Side-chain recognition between a nanobody and a DUF2442 protein

The target was a bacterial DUF2442 domain-containing protein: MIIIDGICYADNFKKVLEVTSVSALDDYQLRVTFSTNEIKIFDFKPLLIYPAFVHLKDPVLFVNCYVDTDFGAVCWDENTDIATERLYQDGYAE

The starting binder was a nanobody, numbered sequentially along its chain: QVQLVESGGGLVQAGGSLRLSCAASGRTFIIYAMAWFRQAPGKEREFVAAVSYNGRTYYADSVKGRFTISRDNAKNTVFLQMNSLKPEDTAVYYCAASFSHRGIRDEANIDYWGQGTQVTVSS

Modelled complex:
């Protein structure tokens, strides 16, 4: 069981919580559907300052996000992905 | 923002063991991939070991079988257990974090670095 910001998750939360679909929206927003059938909007803009993500400022690269079937996580390329828990915790319900 | 503070370095004889710790402050580090890098005198910094947010581990070939990386997400701490140490393992060891676990092996993708802790292995 993992507690993040006062929210309690199942013991295997990382193993069972996956992204099932993702699409890029305007202004570096992501629309993310989770294995729980929840849909959340995630604001990616604040992350574009980090070395891991700075190349995604190019909107052609940003919009090419996809789900990695091995991890159930949002990816952009061989070296770029983001934790599913981050998208879930910091996303807003649609 | 997160700050990374390494500890556990020191002097050890060849064949010995050390356990490095890296404490993360700030946000919970469950969202980070965590890694250890090292830099020997006169050499480039190189990847040693990583643990992704979902617990998968990765090791450089030179340390595989001797080093074990682990994380305690409740304590925001990552560990490197170093066994069967060799003089070639002498280096400054750096804790590192990235938002991207795919990119964790490439130092260009590291978002946060620790200050480093010295490990010296004497023959």
């Amino acid at each position: 069981m993992i507690i993040i910001d006062g929210i309690c998750y199942a013991d295997n939360f990382k193993k069972v919580l996956e992204v099932t679909s993702v699409s890029a929206l305007d202004d570096y927003q992501l629309r993310v559907t989770f294995s729980t059938n929840e849909i959340k909007i995630f604001d990616f803009k604040p992350l574009l300052i980090y070395p891991a993500f700075v190349h995604l400022k190019d909107p052609v690269l940003f919009v090419n996000c996809y789900v990695d079937t091995d991890f159930g996580a949002v990816c952009w390329d061989e070296n770029t992905d983001i934790a599913t828990e981050r998208l879930y915790q910091d996303g807003y319900a649609e | 923002q997160v700050q990374l503070v390494e500890s556990g370095g020191g002097l050890v004889q060849a064949g010995g063991s050390l356990r490095l710790s890296c404490a993360a402050s700030g946000r919970t580090f469950i969202i980070y991939a965590m890694a250890w890098f090292r830099q020997a005198p006169g050499k480039e910094r190189e990847f040693v070991a990583a643990v992704s947010y979902n617990g998968r581990t990765y090791y450089a070939d030179s340390v595989k079988g001797r080093f074990t990386i682990s994380r305690d997400n409740a304590k925001n701490t990552v560990f490197l257990q170093m066994n069967s140490l060799k003089p070639e393992d002498t280096a400054v060891y750096y804790c590192a974090a990235s938002f991207s676990h795919r990119g964790i092996r490439d130092e260009a993708n590291i978002d946060y670095w620790g200050q480093g802790t010295q490990v010296t292995v004497s023959s």

All structures and effects on binding were predicted by computer, not measured.

The first mutant, R56K+S100P+R102K, was a far poorer predicted binder than the starting design, which remained the incumbent. In the binder's CDR3 loop, R102 had formed a salt bridge with target D68 and hydrogen bonds to Y66 and the D77 backbone, while S100 had hydrogen-bonded to target N79 and D81. R56, in CDR2, had rested against target F71. The mutant could not be placed reliably, but lysine lacks arginine's broad array of donors and proline has neither a hydroxyl nor a backbone NH, so either could have disrupted this polar network.

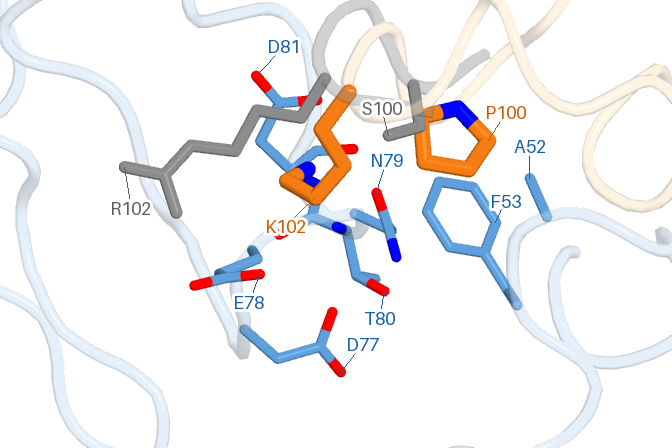
R102K and S100P laid onto the incumbent's pose, with old side chains in gray, new ones in orange and target residues, including D77 to D81, in blue. Dashes in these pictures mark polar contacts in a single prediction; the discussion ignores those that don't recur across predictions.

S100N+R102Y lowered predicted affinity and left the binding mode uncertain. Both new side chains can form hydrogen bonds, but tyrosine cannot replace the charge pairing with target D68, and asparagine may have been too large for the serine's place beside target D81.

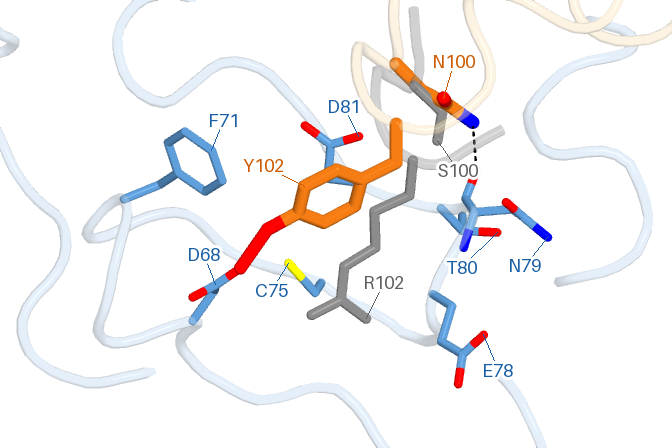
R102Y and S100N with target D68, F71, C75 and E78 to D81.

With S98T+H101F, predicted affinity was higher, and this mutant became the incumbent. Binder H101 had lain against target F71 and D81 and used its side chain to hydrogen-bond to D81. Phenylalanine kept only the backbone bond to D81, so the histidine's side-chain contacts appeared dispensable. Position 98 grazed target A52 before and after. Nearby, binder S100 settled against target F53 and binder N109 against target A52, while binder D111 lost its bond to the A52 backbone. These small exchanges did not clearly explain the gain.

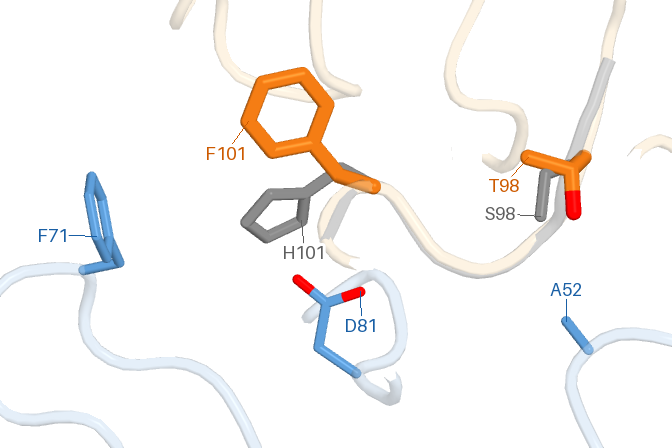
H101F and S98T with target A52, F71 and D81.

I31V+R102P had much lower predicted affinity, and no dependable complex emerged. Valine shortened a CDR1 side chain that had touched target R86. Proline was the likelier cause, since it removed both the arginine side chain, which had stretched along target C75 and E78 to D81, and a backbone NH where the loop bonded to D81.

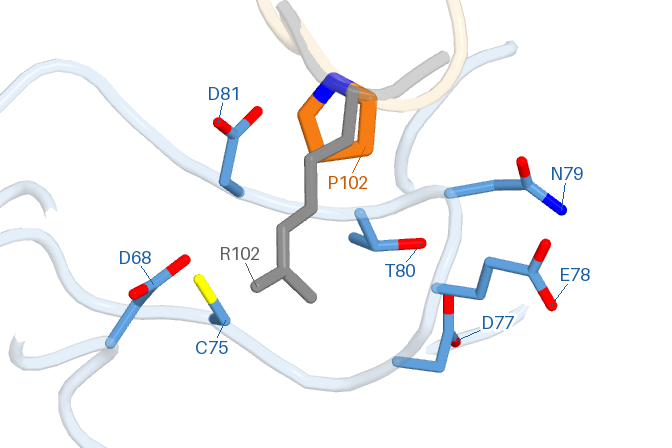
R102P superimposed on the incumbent's pose, with target D68, C75 and D77 to D81.

The mutant S100R+Y112F was a much poorer predicted binder. Binder Y112 had only brushed target Y50 in the incumbent, whereas S100 had sat against target F53 and bonded to N79 and D81. Although arginine might seem a good partner for an aspartate, it probably lacked room here. No trustworthy model of the complex was available to confirm this.

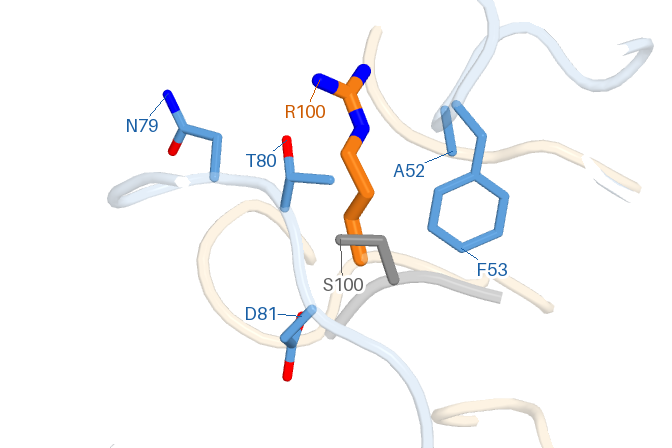
S100R with target A52, F53 and N79 to D81.

For Y53F+R102Y+G103F, predicted affinity was far lower, with no well-defined binding mode. Each edit altered a hydrogen-bonding residue. Binder Y53, in CDR2, had bonded to target D81 while touching I82 and A83; R102 had held the network around target D68; and G103 had paired backbone to backbone with target N79. The loss could not be apportioned among them.

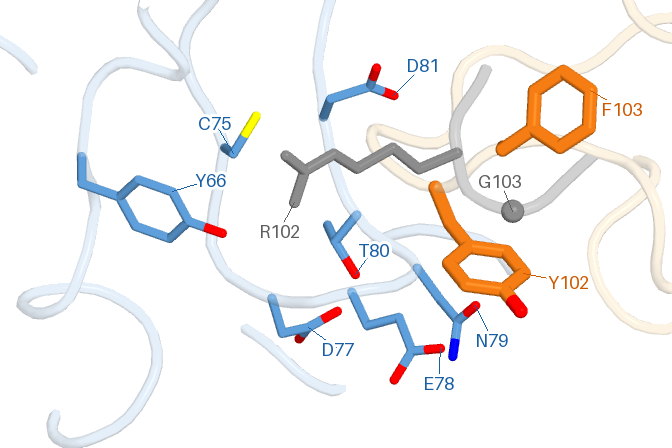
R102Y and G103F laid onto the incumbent's pose, with target Y66, C75 and D77 to D81.

I104V+N109G+I110V gave a far poorer predicted binder, whose position on the target was unresolved. The old contacts hardly accounted for so large an effect: binder N109 had leaned on target A52, I110 had skimmed target P51, and I104 had no lasting partner. Introducing glycine while trimming the isoleucines may have loosened CDR3 itself.

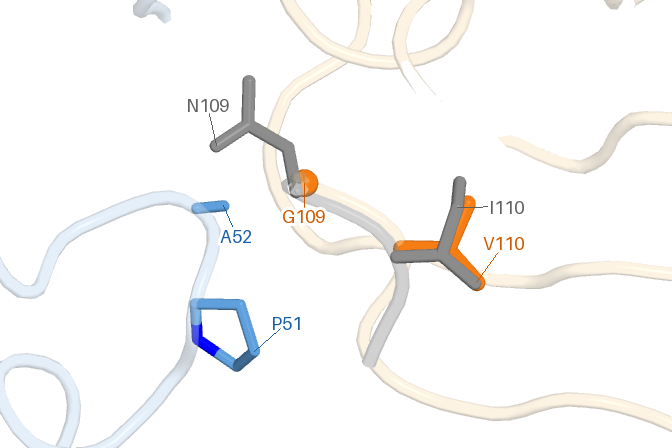
N109G and I110V with target P51 and A52.

R27Y+G103H lowered predicted affinity sharply and yielded no reliable complex. Binder R27 had made no consistent contact in the incumbent, which pointed toward position 103. Glycine permits close approach and unusual backbone angles, and histidine may have prevented the main-chain pairing with target N79.

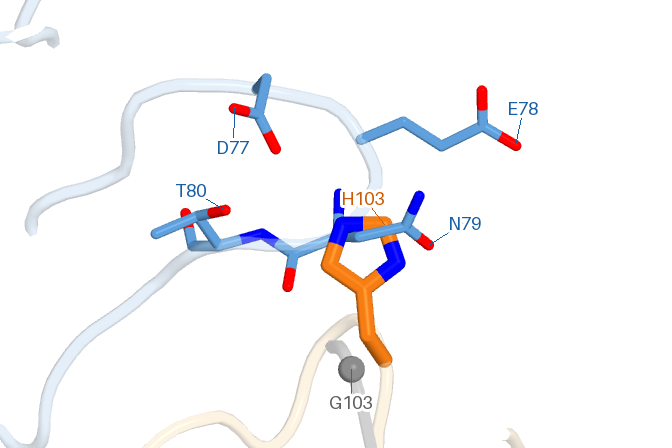
G103H superimposed on the incumbent's pose, with target D77 to T80.

F99K+R102T was a much poorer predicted binder and could not be positioned with confidence. Lysine put a positive charge where binder F99 had met the rings of target Y50 and F53. Threonine, short and neutral, could hardly reproduce the arginine's reach to target Y66 and D68.

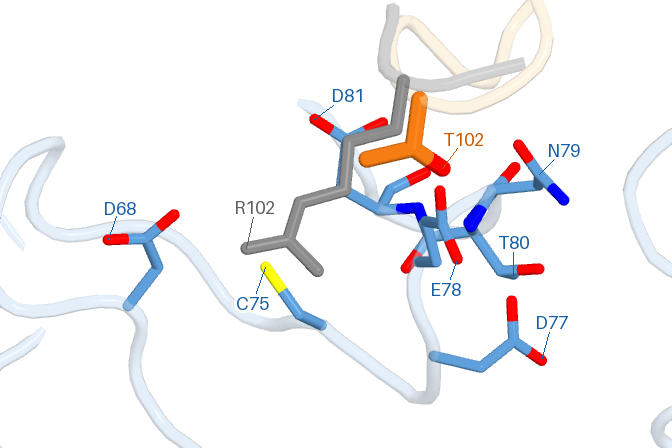
R102T laid onto the incumbent's pose, with target D68, C75 and D77 to D81.

F29D+T98S+F99L had far higher predicted affinity and became the incumbent, retaining F101 and restoring the original serine at 98. Leucine preserved the contact with target Y50 and F53, perhaps fitting against their rings more easily than phenylalanine. Binder D29 just reached target Q89, where F29 had lacked a steady partner, and S98 still grazed target A52. The CDR1 contacts also shifted: I30 replaced I31 against target R86, and Y32 came to lie on target I82 and A83. Binder Y53 left target A83, and S100 lost its bond to target N79. No single edit could be credited.

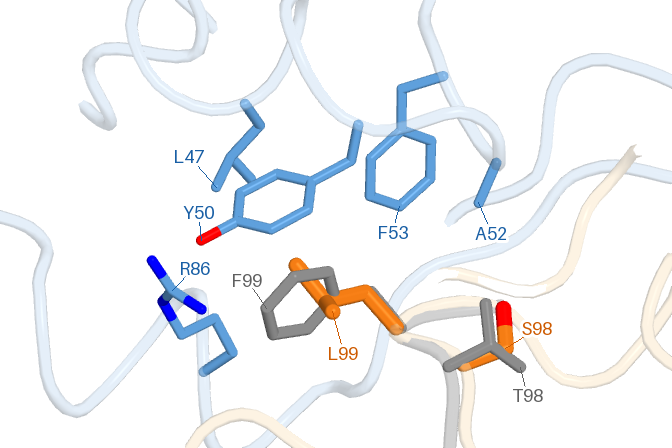
F99L and T98S with target L47, Y50, A52, F53 and R86.

After S52D+L99F+G103S, predicted affinity was much lower. The restored phenylalanine still touched target Y50 and F53, and binder position 52 stayed out of steady contact. Serine at 103, however, lost the backbone bond to target N79, suggesting that even a small side chain was unwelcome there. A salt bridge from binder R56 to target D81 also disappeared, and undoing F99L may have added to the cost.

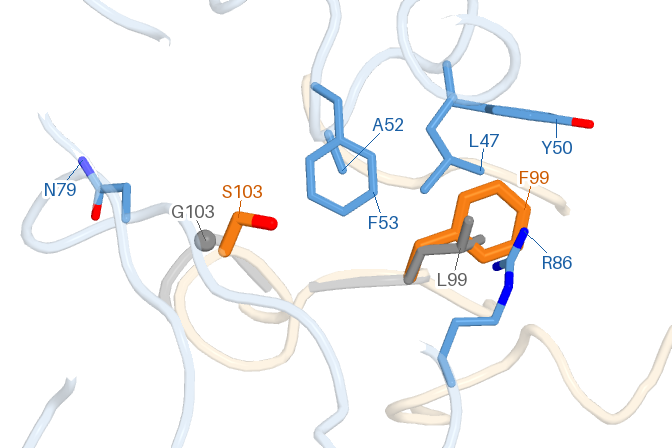
L99F and G103S with target residues including Y50, A52, F53 and N79.

S100V+F101N+I110P proved a far poorer predicted binder, without a settled binding mode. Valine removed the hydroxyl with which binder S100 had engaged target D81. F101 had bonded to that aspartate through its backbone, which asparagine could in principle also do, while proline at 110, near target P51, may have distorted the loop.

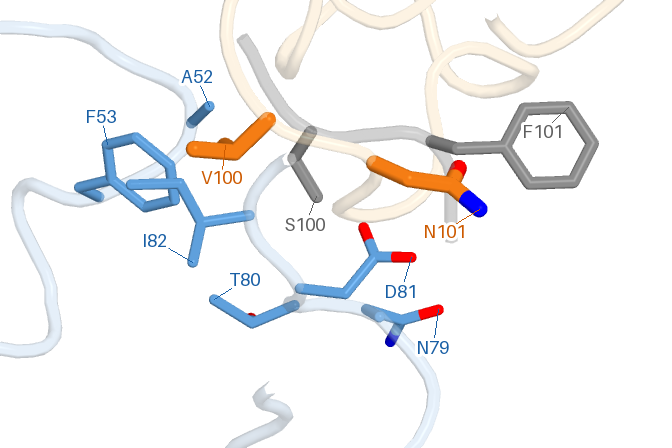
S100V and F101N superimposed on the incumbent's pose, with target A52, F53 and N79 to I82.

Y32E+A108G brought much lower predicted affinity. Glutamate at binder position 32 kept the contact with target A83 but lost that with I82, while position 108 still only skimmed target P51. A carboxylate was plausibly a poor substitute for a ring on this nonpolar patch next to target D81, though the glycine may also have made CDR3 too flexible.

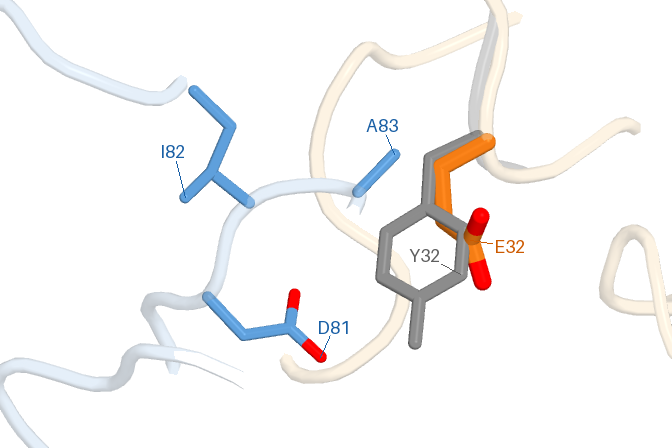
Y32E with target D81, I82 and A83.

I30S+L99E left predicted affinity essentially unchanged, and the incumbent was kept. Serine gave up binder I30's contact with target R86. Glutamate at 99 still lay against target Y50 and F53, presumably through its methylene groups, and added a salt bridge to R86. Elsewhere, binder Y32 and S100 gained hydrogen bonds to target D81 and N79, respectively, and D111 lost its bond to target A52. Gains and losses may have cancelled.

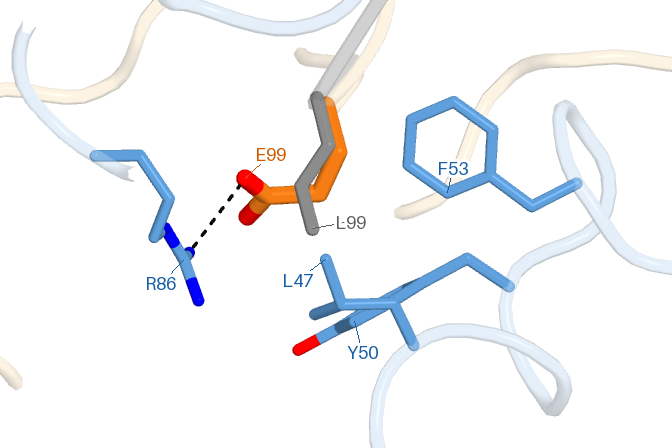
L99E with target L47, Y50, F53 and R86.

S98Y+D111S made a much poorer predicted binder that could not be placed reliably. Binder D111 had rested on target Y50 and hydrogen-bonded to the A52 backbone, which serine may have been too short to reach. Tyrosine at 98 also added considerable bulk where only small residues had sat beside target A52.

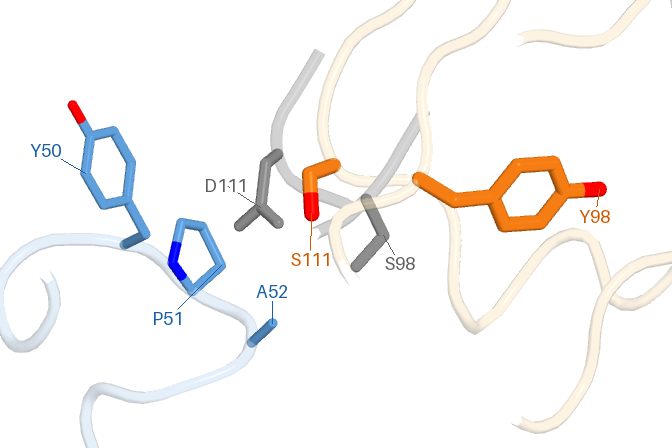
D111S and S98Y with target Y50, P51 and A52.

D106Y+I110V was a better predicted binder and took over as the incumbent. Binder D106 had no stable contact, whereas tyrosine lay against target N79 and removed a negative charge near an acidic loop. Valine, like isoleucine, only brushed target P51. The tyrosine was thus the likelier source of the gain, although it was not tested alone.

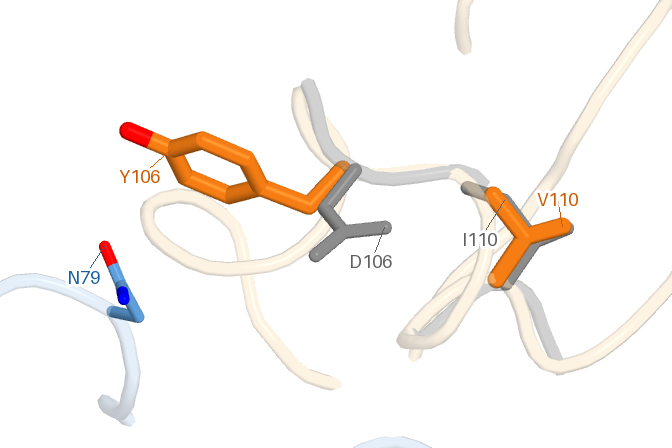
D106Y and I110V with target N79.

With S100D+D111V, predicted affinity was far lower. Aspartate at 100 kept the bond to the backbone of target D81, but replaced the bond to its side chain with a close approach of like charges. Valine at 111 still touched target Y50 but lost the hydrogen bond to A52. A salt bridge that binder D29 made with target R86 in the incumbent was lost as well. Preserved packing apparently could not make up for mismatched polar groups.

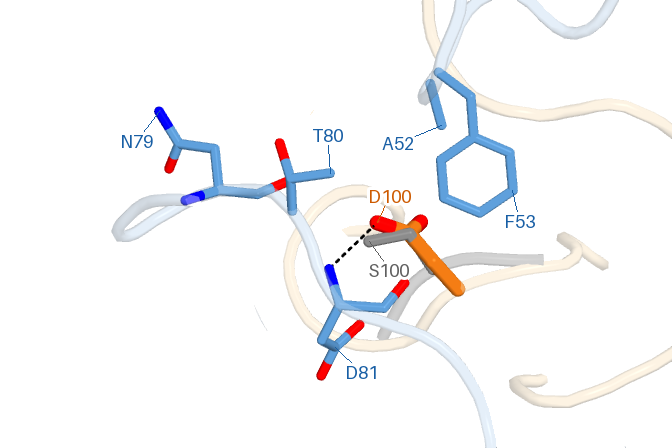
S100D with target A52, F53 and N79 to D81.

D29Q+R56W+F101M was a far poorer predicted binder. Neutral glutamine lost the salt bridge to target R86, whereas tryptophan still touched target F71 and methionine kept the backbone bond to target D81. The broken charge pair offered the most visible explanation, but removing binder R56's positive charge near an acidic surface could also have mattered.

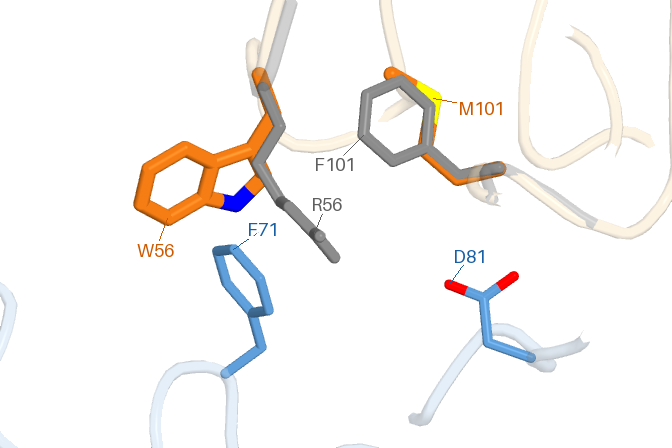
R56W and F101M with target F71 and D81.

The best design overall carried F29D+F99L+H101F+D106Y+I110V and had a confidently modelled interface, with far higher predicted affinity than the start: QVQLVESGGGLVQAGGSLRLSCAASGRTDIIYAMAWFRQAPGKEREFVAAVSYNGRTYYADSVKGRFTISRDNAKNTVFLQMNSLKPEDTAVYYCAASLSFRGIRYEANVDYWGQGTQVTVSS

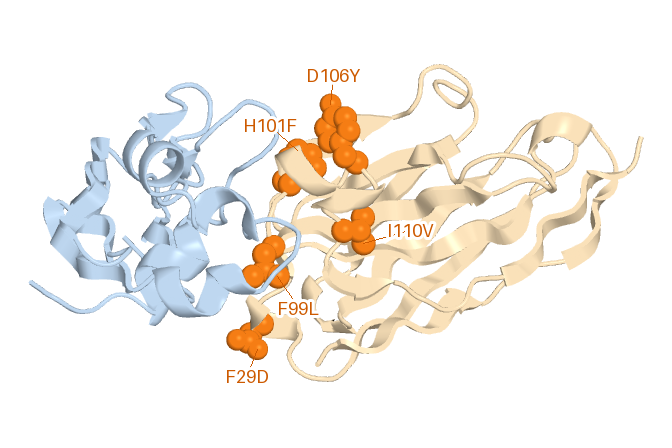
The final complex, with the target in pale blue, the binder in pale orange and side chains that differ from the start as orange spheres.

Against this target, the predictions favored a CDR3 closely matched to the acidic loop from D77 to D81. Its core was a small hydroxyl side chain at binder position 100 for target D81, arginine at 102 for target Y66, D68 and D77, and glycine at 103 for backbone pairing with target N79. Every mutant that altered these positions was a poorer predicted binder, although each carried other edits too. Position 101 bonded through its backbone and accepted phenylalanine.

Around that core, the predictions favored leucine at 99 against target Y50 and F53, with glutamate tolerated alongside I30S, and aspartate at 111 for the backbone of target A52. The best design also had tyrosine at 32 over target I82 and A83, tyrosine at 106 against target N79, arginine at 56 on target F71, and aspartate at 29 opposite target R86. The predictions disfavored mutants that put bulk or charge at 100, a large ring at 98, an acid at 32, or new prolines and glycines in CDR3.